Engineer: The site on this BrnT family toxin mixes greasy side chains with charged ones, so a binder faces the problem of covering nonpolar surface among groups that prefer water.

The target sequence is: MGPALKFDWDDDKASSNVAKHGIGFEYAVRVFLDADRVDFDVSRSEDGEERRKTVGMIEQRLFAVVYTERPSSIRIISARRCNGKEQRRYGTFQA

The starting minibinder, 87 residues long, is: QLLSIPEIIEKAKEIAKELIEVPGMEEQAEQVIEMLEEVAKMKTKTGRILMALFYILYLIIQAKKNIENPEKFLKKLEELRKQLKAQ

Predicted starting complex, target first:
């Protein structure tokens, strides 16, 4: 049983994410290396799959990455800089 | 020296192969070597370099407790990181 560190994504969504947020998914996956990241469920009833959000640090900046776990991969759905609520969730419980 | 993308991927594989010898790392390092072949097929030069750097950093973090000389591996990682800016 190995870790599920295989990443994939829809290429059009990756391009849209750069256009919207200035963040590429190849960069955003580095949040998974932050041992102090905060991970929680953000699934909606209409999603059909469980969705998770992880809030973590890359190069002294906080990012929020939405993803879904699949049997053999982590599928990245979106990535952006954290808002104030997400930053408080990370920093308050880590400090 | 500017390296070609295939050369960058091969250097990343070489680092992962050295990490096979670290106690407890054989399975993860072999998985990363396979993943680097998939990374080589990605669409962009920058994406390939970034994902290769990601996997090597992952292995170093996982292996750090058992590496006798971690500075050698961090130095090799830094050489690959410089290729990102050179492209």
């Amino acid at each position: 049983m190995g870790p599920a560190l295989k990443f994939d994504w829809d290429d059009d969504k990756a391009s849209s994410n750069v256009a919207k947020h200035g963040i590429g998914f190849e960069y955003a996956v580095r949040v998974f290396l932050d041992a102090d990241r905060v991970d929680f469920d953000v699934s909606r009833s209409e999603d059909g799959e469980e969705r998770r959000k992880t809030v973590g640090m890359i190069e002294q900046r906080l990012f929020a990455v939405v993803y879904t776990e699949r049997p053999s991969s982590i599928r990245i759905i979106s990535a952006r800089r954290c808002n104030g609520k997400e930053q408080r969730r990370y920093g308050t419980f880590q400090a | 020296q500017l390296l070609s993308i295939p050369e960058i991927i091969e250097k990343a594989k070489e680092i992962a192969k050295e990490l096979i010898e670290v106690p407890g790392m054989e399975e993860q390092a072999e998985q990363v070597i396979e993943m680097l072949e998939e990374v080589a097929k990605m669409k962009t030069k920058t994406g390939r370099i970034l994902m290769a750097l990601f996997y090597i950093l992952y292995l170093i973090i996982q292996a750090k407790k058992n590496i006798e000389n971690p500075e050698k591996f961090l130095k090799k990682l830094e050489e690959l990181r410089k290729q990102l800016k050179a492209q």

Analyst: Every structure and binding effect here is a computed prediction, not a measurement. The starting binder rests mainly on its third helix, with Phe54 against target Phe7, Val29, Arg30 and Leu33. It serves as the working design until a candidate is predicted to bind better.

Engineer: Would a binder with lysine in place of Met42, aspartate in place of Leu50 and glycine in place of Glu71 be weaker or stronger?

Analyst: Much weaker, the prediction says. Loop residue Met42 lies against target Trp9 and Glu26, and Leu50 also meets Glu26. The candidate has no reliable placement, so contacts cannot identify the cause. Glu71 makes no lasting target contact, but glycine could destabilize the fourth helix there.

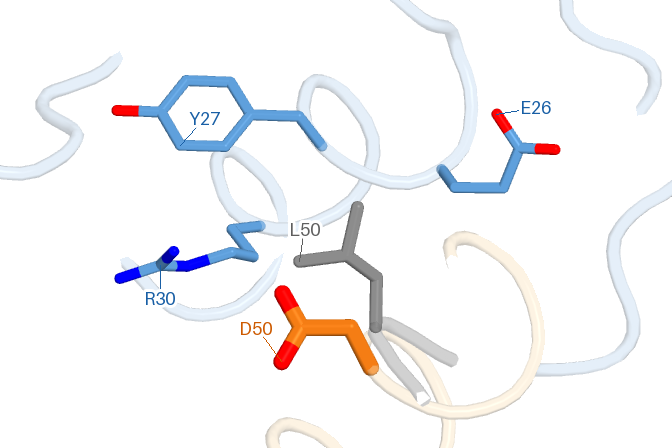
Aspartate in place of Leu50, overlaid on the working design's pose, with the old side chain gray, the new one orange and target Glu26, Tyr27 and Arg30 blue. These views use one predicted model apiece and draw its polar contacts as dashes; the description keeps to bonds found in a majority of the models.

Engineer: Is affinity gained or lost with methionine in place of Gln28, lysine in place of Phe54 and alanine in place of Tyr58?

Analyst: Predicted affinity falls sharply, and no convincing complex emerges. Gln28 sits off the interface, but Phe54 is central and Tyr58 covers target Leu5 and Leu33. Trading those rings for a charge and a methyl group plausibly dismantles the nonpolar contact.

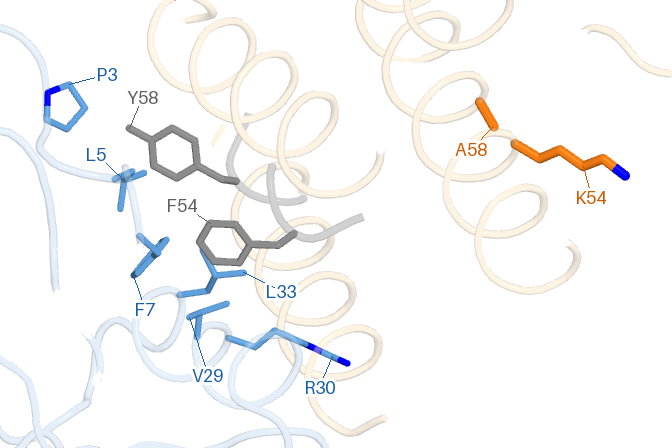
Lysine in place of Phe54 and alanine in place of Tyr58, overlaid on the working design's pose near target Leu5, Phe7, Val29 and Leu33.

Engineer: What happens with alanine in place of Glu27, glutamine in place of Met42 and valine in place of Phe54?

Analyst: Binding is expected to decrease greatly. Binder Glu27 has no regular partner on the target, whereas Met42 and Phe54 do. Valine may be too small to span the four residues that the ring reaches, though the new pose is uncertain and no substitution is isolated.

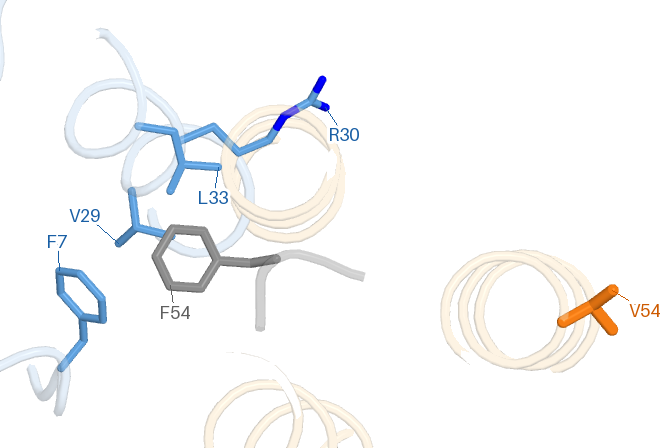
Valine in place of Phe54, overlaid on the working design's pose beside target Phe7, Val29, Arg30 and Leu33.

Engineer: Might alanine in place of Gly47 and valine in place of Ala63 alter binding?

Analyst: Yes, far poorer binding is expected. Both lie in the third helix, where Gly47 grazes target Glu26 and Ala63 has no consistent target contact. Extra bulk might crowd the interface or the binder's own fold, but there is no dependable pose to show which.

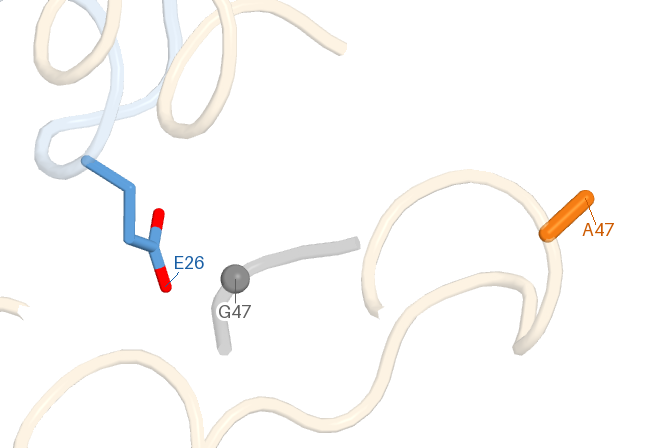
Alanine in place of Gly47, overlaid on the working design's pose near target Glu26.

Engineer: Give a verdict on aspartate in place of Leu50 and glutamate in place of Leu57: tighter, looser or the same?

Analyst: Much tighter, as modelled. Leu57 lay against target Leu33, while Glu57 forms a salt bridge with target Arg30. Asp50 keeps the contact with target Glu26 and adds Tyr27. Elsewhere, binder Lys85 pairs with target Glu59, although it also nears the positive Arg30, and binder Met42 leaves Trp9. Better charge pairing beside the nonpolar patch probably outweighs those costs. Both substitutions enter the working design.

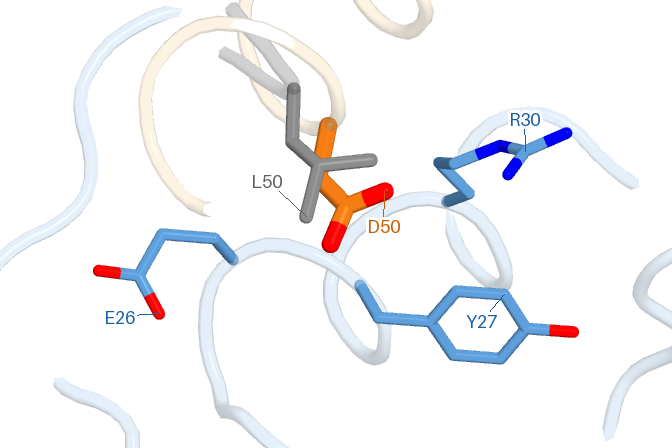
Aspartate in place of Leu50, with target Glu26, Tyr27 and Arg30.

Engineer: Tighter or looser with tyrosine in place of Glu57, methionine in place of Ile61 and serine in place of Lys85?

Analyst: Far looser in the prediction, with no settled pose. Neutral side chains cannot keep the salt bridges to target Arg30 and Glu59, which is a likely cause. Methionine may also fit target Leu33 less well than Ile61 does.

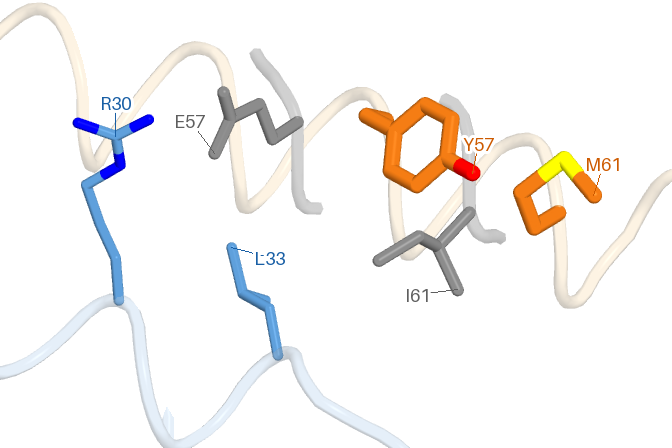
Tyrosine in place of Glu57 and methionine in place of Ile61, overlaid on the working design's pose near target Arg30 and Leu33.

Engineer: Would leucine in place of Tyr55 and glutamine in place of Lys85 make binding weaker or stronger?

Analyst: Much weaker binding is predicted. Tyr55 rests on target Leu5 and hydrogen-bonds to its backbone, whereas leucine has no hydroxyl and only brushes it. Gln85 reduces the salt bridge with target Glu59 to a glancing touch. Binder Met35 shifts from target Lys6 to Leu5, which Phe54 also reaches, apparently without making up the loss.

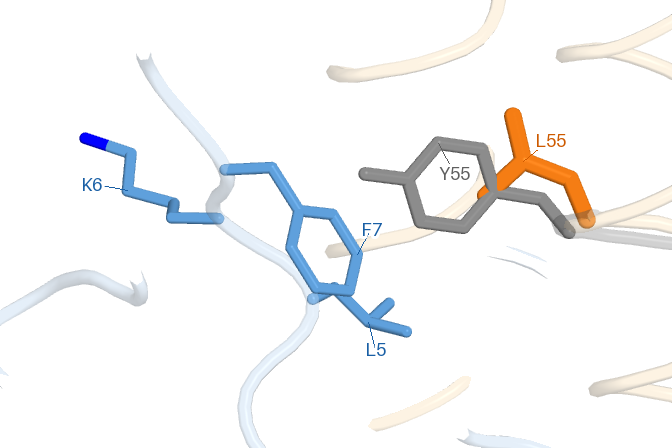
Leucine in place of Tyr55, with target Leu5, Lys6 and Phe7.

Engineer: Does the binder gain or lose affinity with isoleucine in place of Gln28, alanine in place of Gln31 and glutamate in place of Leu74?

Analyst: Neither; computed affinity is about the same. In the second helix, Ile28 finds target Pro3, and position 31 trades target Leu5 for Ala4. Binder Phe54 picks up Leu5, and position 74 stays clear of the target. These small exchanges may balance out, and the working design stands.

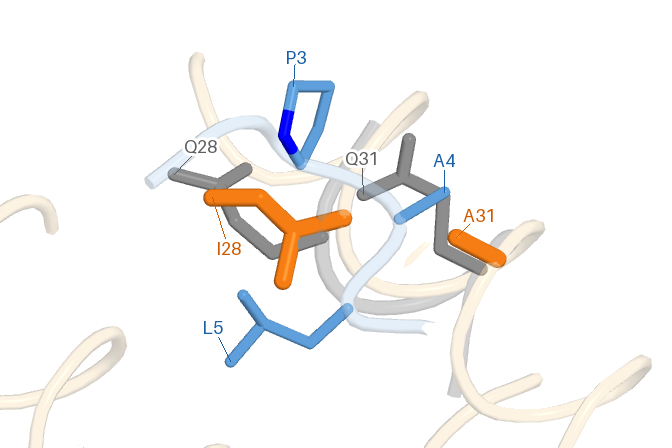
Alanine in place of Gln31 and isoleucine in place of Gln28, with target Pro3, Ala4 and Leu5.

Engineer: Suppose lysine goes in place of Glu34 and serine in place of Met35. What happens to binding?

Analyst: Predicted binding roughly stays put, so neither is kept. Position 34 has no stable target contact either way. Serine gives up methionine's contact with target Lys6, while binder Phe54 gains Leu5. The Lys6 contact therefore seems dispensable.

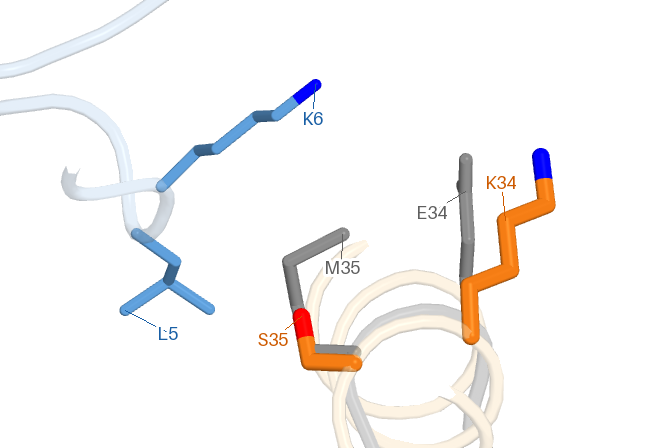
Serine in place of Met35 and lysine in place of Glu34, with target Leu5 and Lys6.

Engineer: Might a candidate with threonine in place of Tyr58 and isoleucine in place of Lys85 bind differently?

Analyst: Yes, poorer binding is expected. In the working design, Tyr58 spans target Pro3, Leu5 and Leu33, but the shorter threonine reaches only Leu5. Ile85 drops out of the interface, losing the salt bridge to target Glu59. Either loss could matter, even though binder Phe54 again gains Leu5.

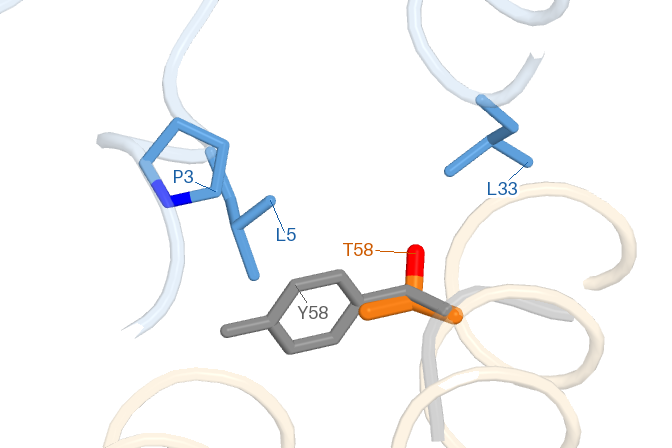
Threonine in place of Tyr58, with target Pro3, Leu5 and Leu33.

Engineer: What is the verdict on alanine in place of Met51 and leucine in place of Glu57?

Analyst: Much looser, by prediction, and the binder cannot be placed with confidence. Alanine removes most of a side chain lying on target Glu26 and Val29, and leucine cannot pair with the charge of target Arg30. The first candidate also combines Asp50 with Leu57 and fares badly, so Asp50 may depend on Glu57, though both candidates carry other substitutions.

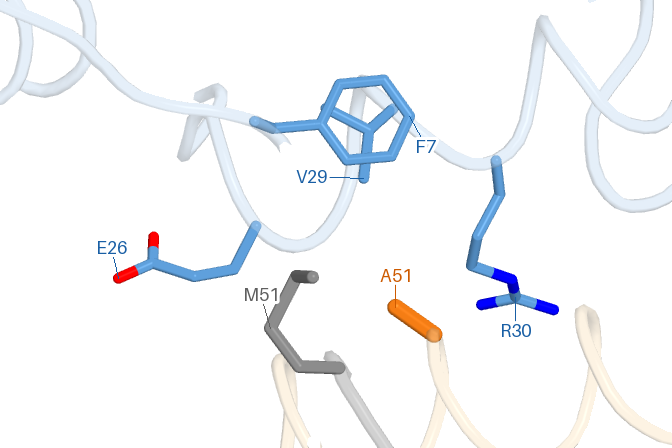
Alanine in place of Met51, overlaid on the working design's pose near target Phe7, Glu26, Val29 and Arg30.

Engineer: Tighter or looser after phenylalanine in place of Leu53 and threonine in place of Ile61?

Analyst: Looser, as computed. Leu53 only skims target Arg30, while Phe53 presses against it, and the arginine's salt bridge moves from binder Glu57 to Asp50. Target Leu33 loses both position 61 and Tyr58, and meets Glu57 instead. Poorer nonpolar cover for Leu33 may cost more than the new ring supplies.

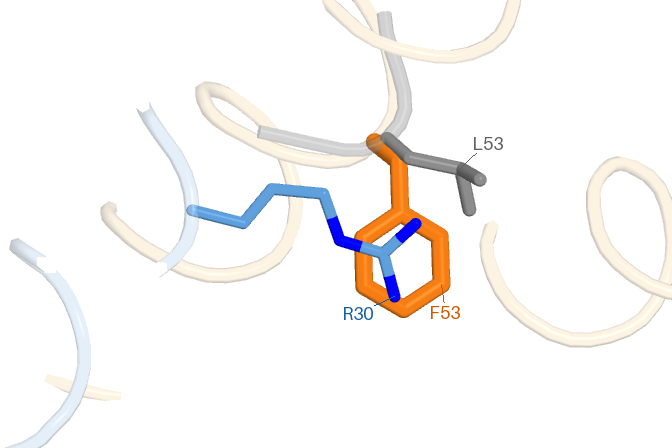
Phenylalanine in place of Leu53, with target Arg30.

Engineer: Would lysine in place of Leu2, lysine in place of Met42 and glutamate in place of Lys72 give weaker or stronger binding?

Analyst: Stronger, according to the prediction. Like methionine, Lys42 lays a long chain against target Glu26, but its positive tip adds a salt bridge. Positions 2 and 72 remain off the interface, making that bridge the likeliest explanation, though it is not tested alone. All three substitutions join the working design.

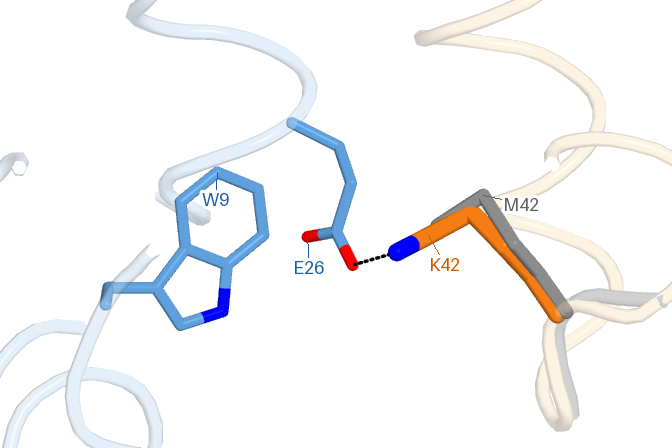
Lysine in place of Met42, with target Trp9 and Glu26.

Engineer: Is affinity gained or lost with phenylalanine in place of both Gln31 and Tyr58?

Analyst: The candidate loses predicted affinity, and the contacts do not explain why. Phe31 keeps target Leu5 and adds Lys6, while Phe58 meets target Leu5 and Leu33 just as the tyrosine does.

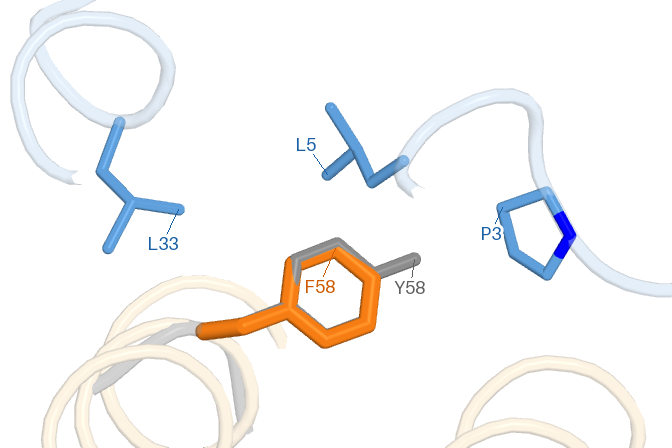
Phenylalanine in place of Tyr58, with target Pro3, Leu5 and Leu33.

Engineer: What happens with phenylalanine in place of Asp50 and arginine in place of Glu57?

Analyst: Modelled binding decreases steeply. Phe50 still touches target Glu26 and Tyr27. Arg57 lies against target Arg30 and Leu33, turning a salt bridge into a meeting of positive charges, and that repulsion probably contributes. The binder also loses Lys42's packing against Glu26, Leu53's against Arg30, and Lys85's bridge to Glu59.

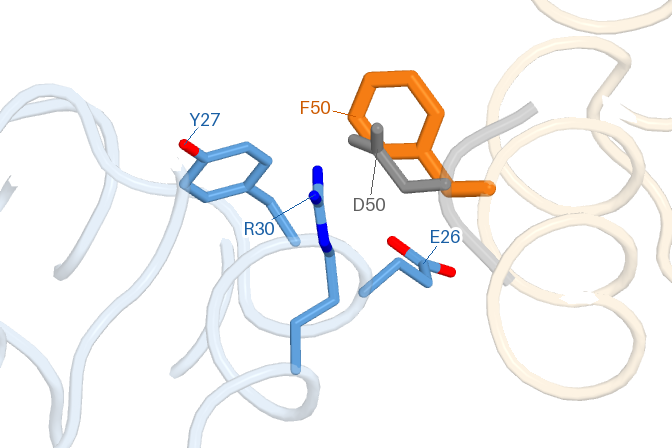
Phenylalanine in place of Asp50, with target Glu26, Tyr27 and Arg30.

Engineer: Might binding change with phenylalanine in place of Ile33 and leucine in place of both Asp50 and Glu57?

Analyst: Yes, it is expected to be far poorer, with no trustworthy pose. The leucines undo the earlier acidic pair and remove target Arg30's salt-bridge partner, which could be enough. Binder Ile33 lies outside the interface, but a bulkier ring there might also disturb the fold.

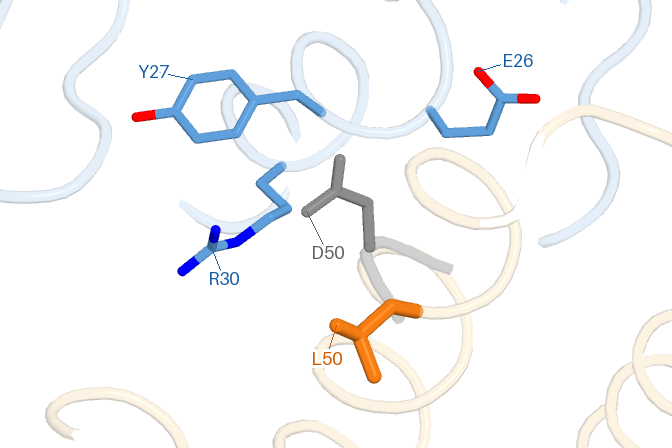
Leucine in place of Asp50, overlaid on the working design's pose near target Glu26, Tyr27 and Arg30.

Engineer: Which design comes out best overall?

Analyst: The one with lysine in place of Leu2 and Met42, aspartate in place of Leu50, and glutamate in place of Leu57 and Lys72. It is predicted to bind far better than the starting design, with a confidently modelled interface.

Its sequence is: QKLSIPEIIEKAKEIAKELIEVPGMEEQAEQVIEMLEEVAKKKTKTGRIDMALFYIEYLIIQAKKNIENPEEFLKKLEELRKQLKAQ

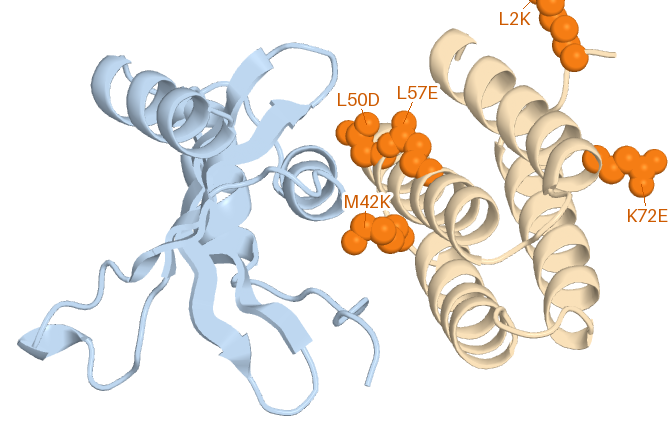
The whole final complex, with the target pale blue, the binder pale orange and side chains that differ from the start as orange spheres.

Engineer: What does this target want from a binder?

Analyst: The predictions favor a nonpolar helix face bordered by matched charges. Binder Phe54 sits at the centre, Met51 covers target Val29, Tyr58 and Ile61 cover target Leu33, and Tyr55 hydrogen-bonds to the backbone of target Leu5. Around these, they favor glutamate at 57 for target Arg30, together with aspartate at 50, plus lysine at 42 for target Glu26 and lysine at 85 for target Glu59.

Binder positions 34 and 35 look tolerant. Although the substitutions come in groups, the predictions argue against shrinking the aromatics or Met51, making position 61 polar, removing the charge at 85, or facing Arg30 with a neutral or positive residue at 57.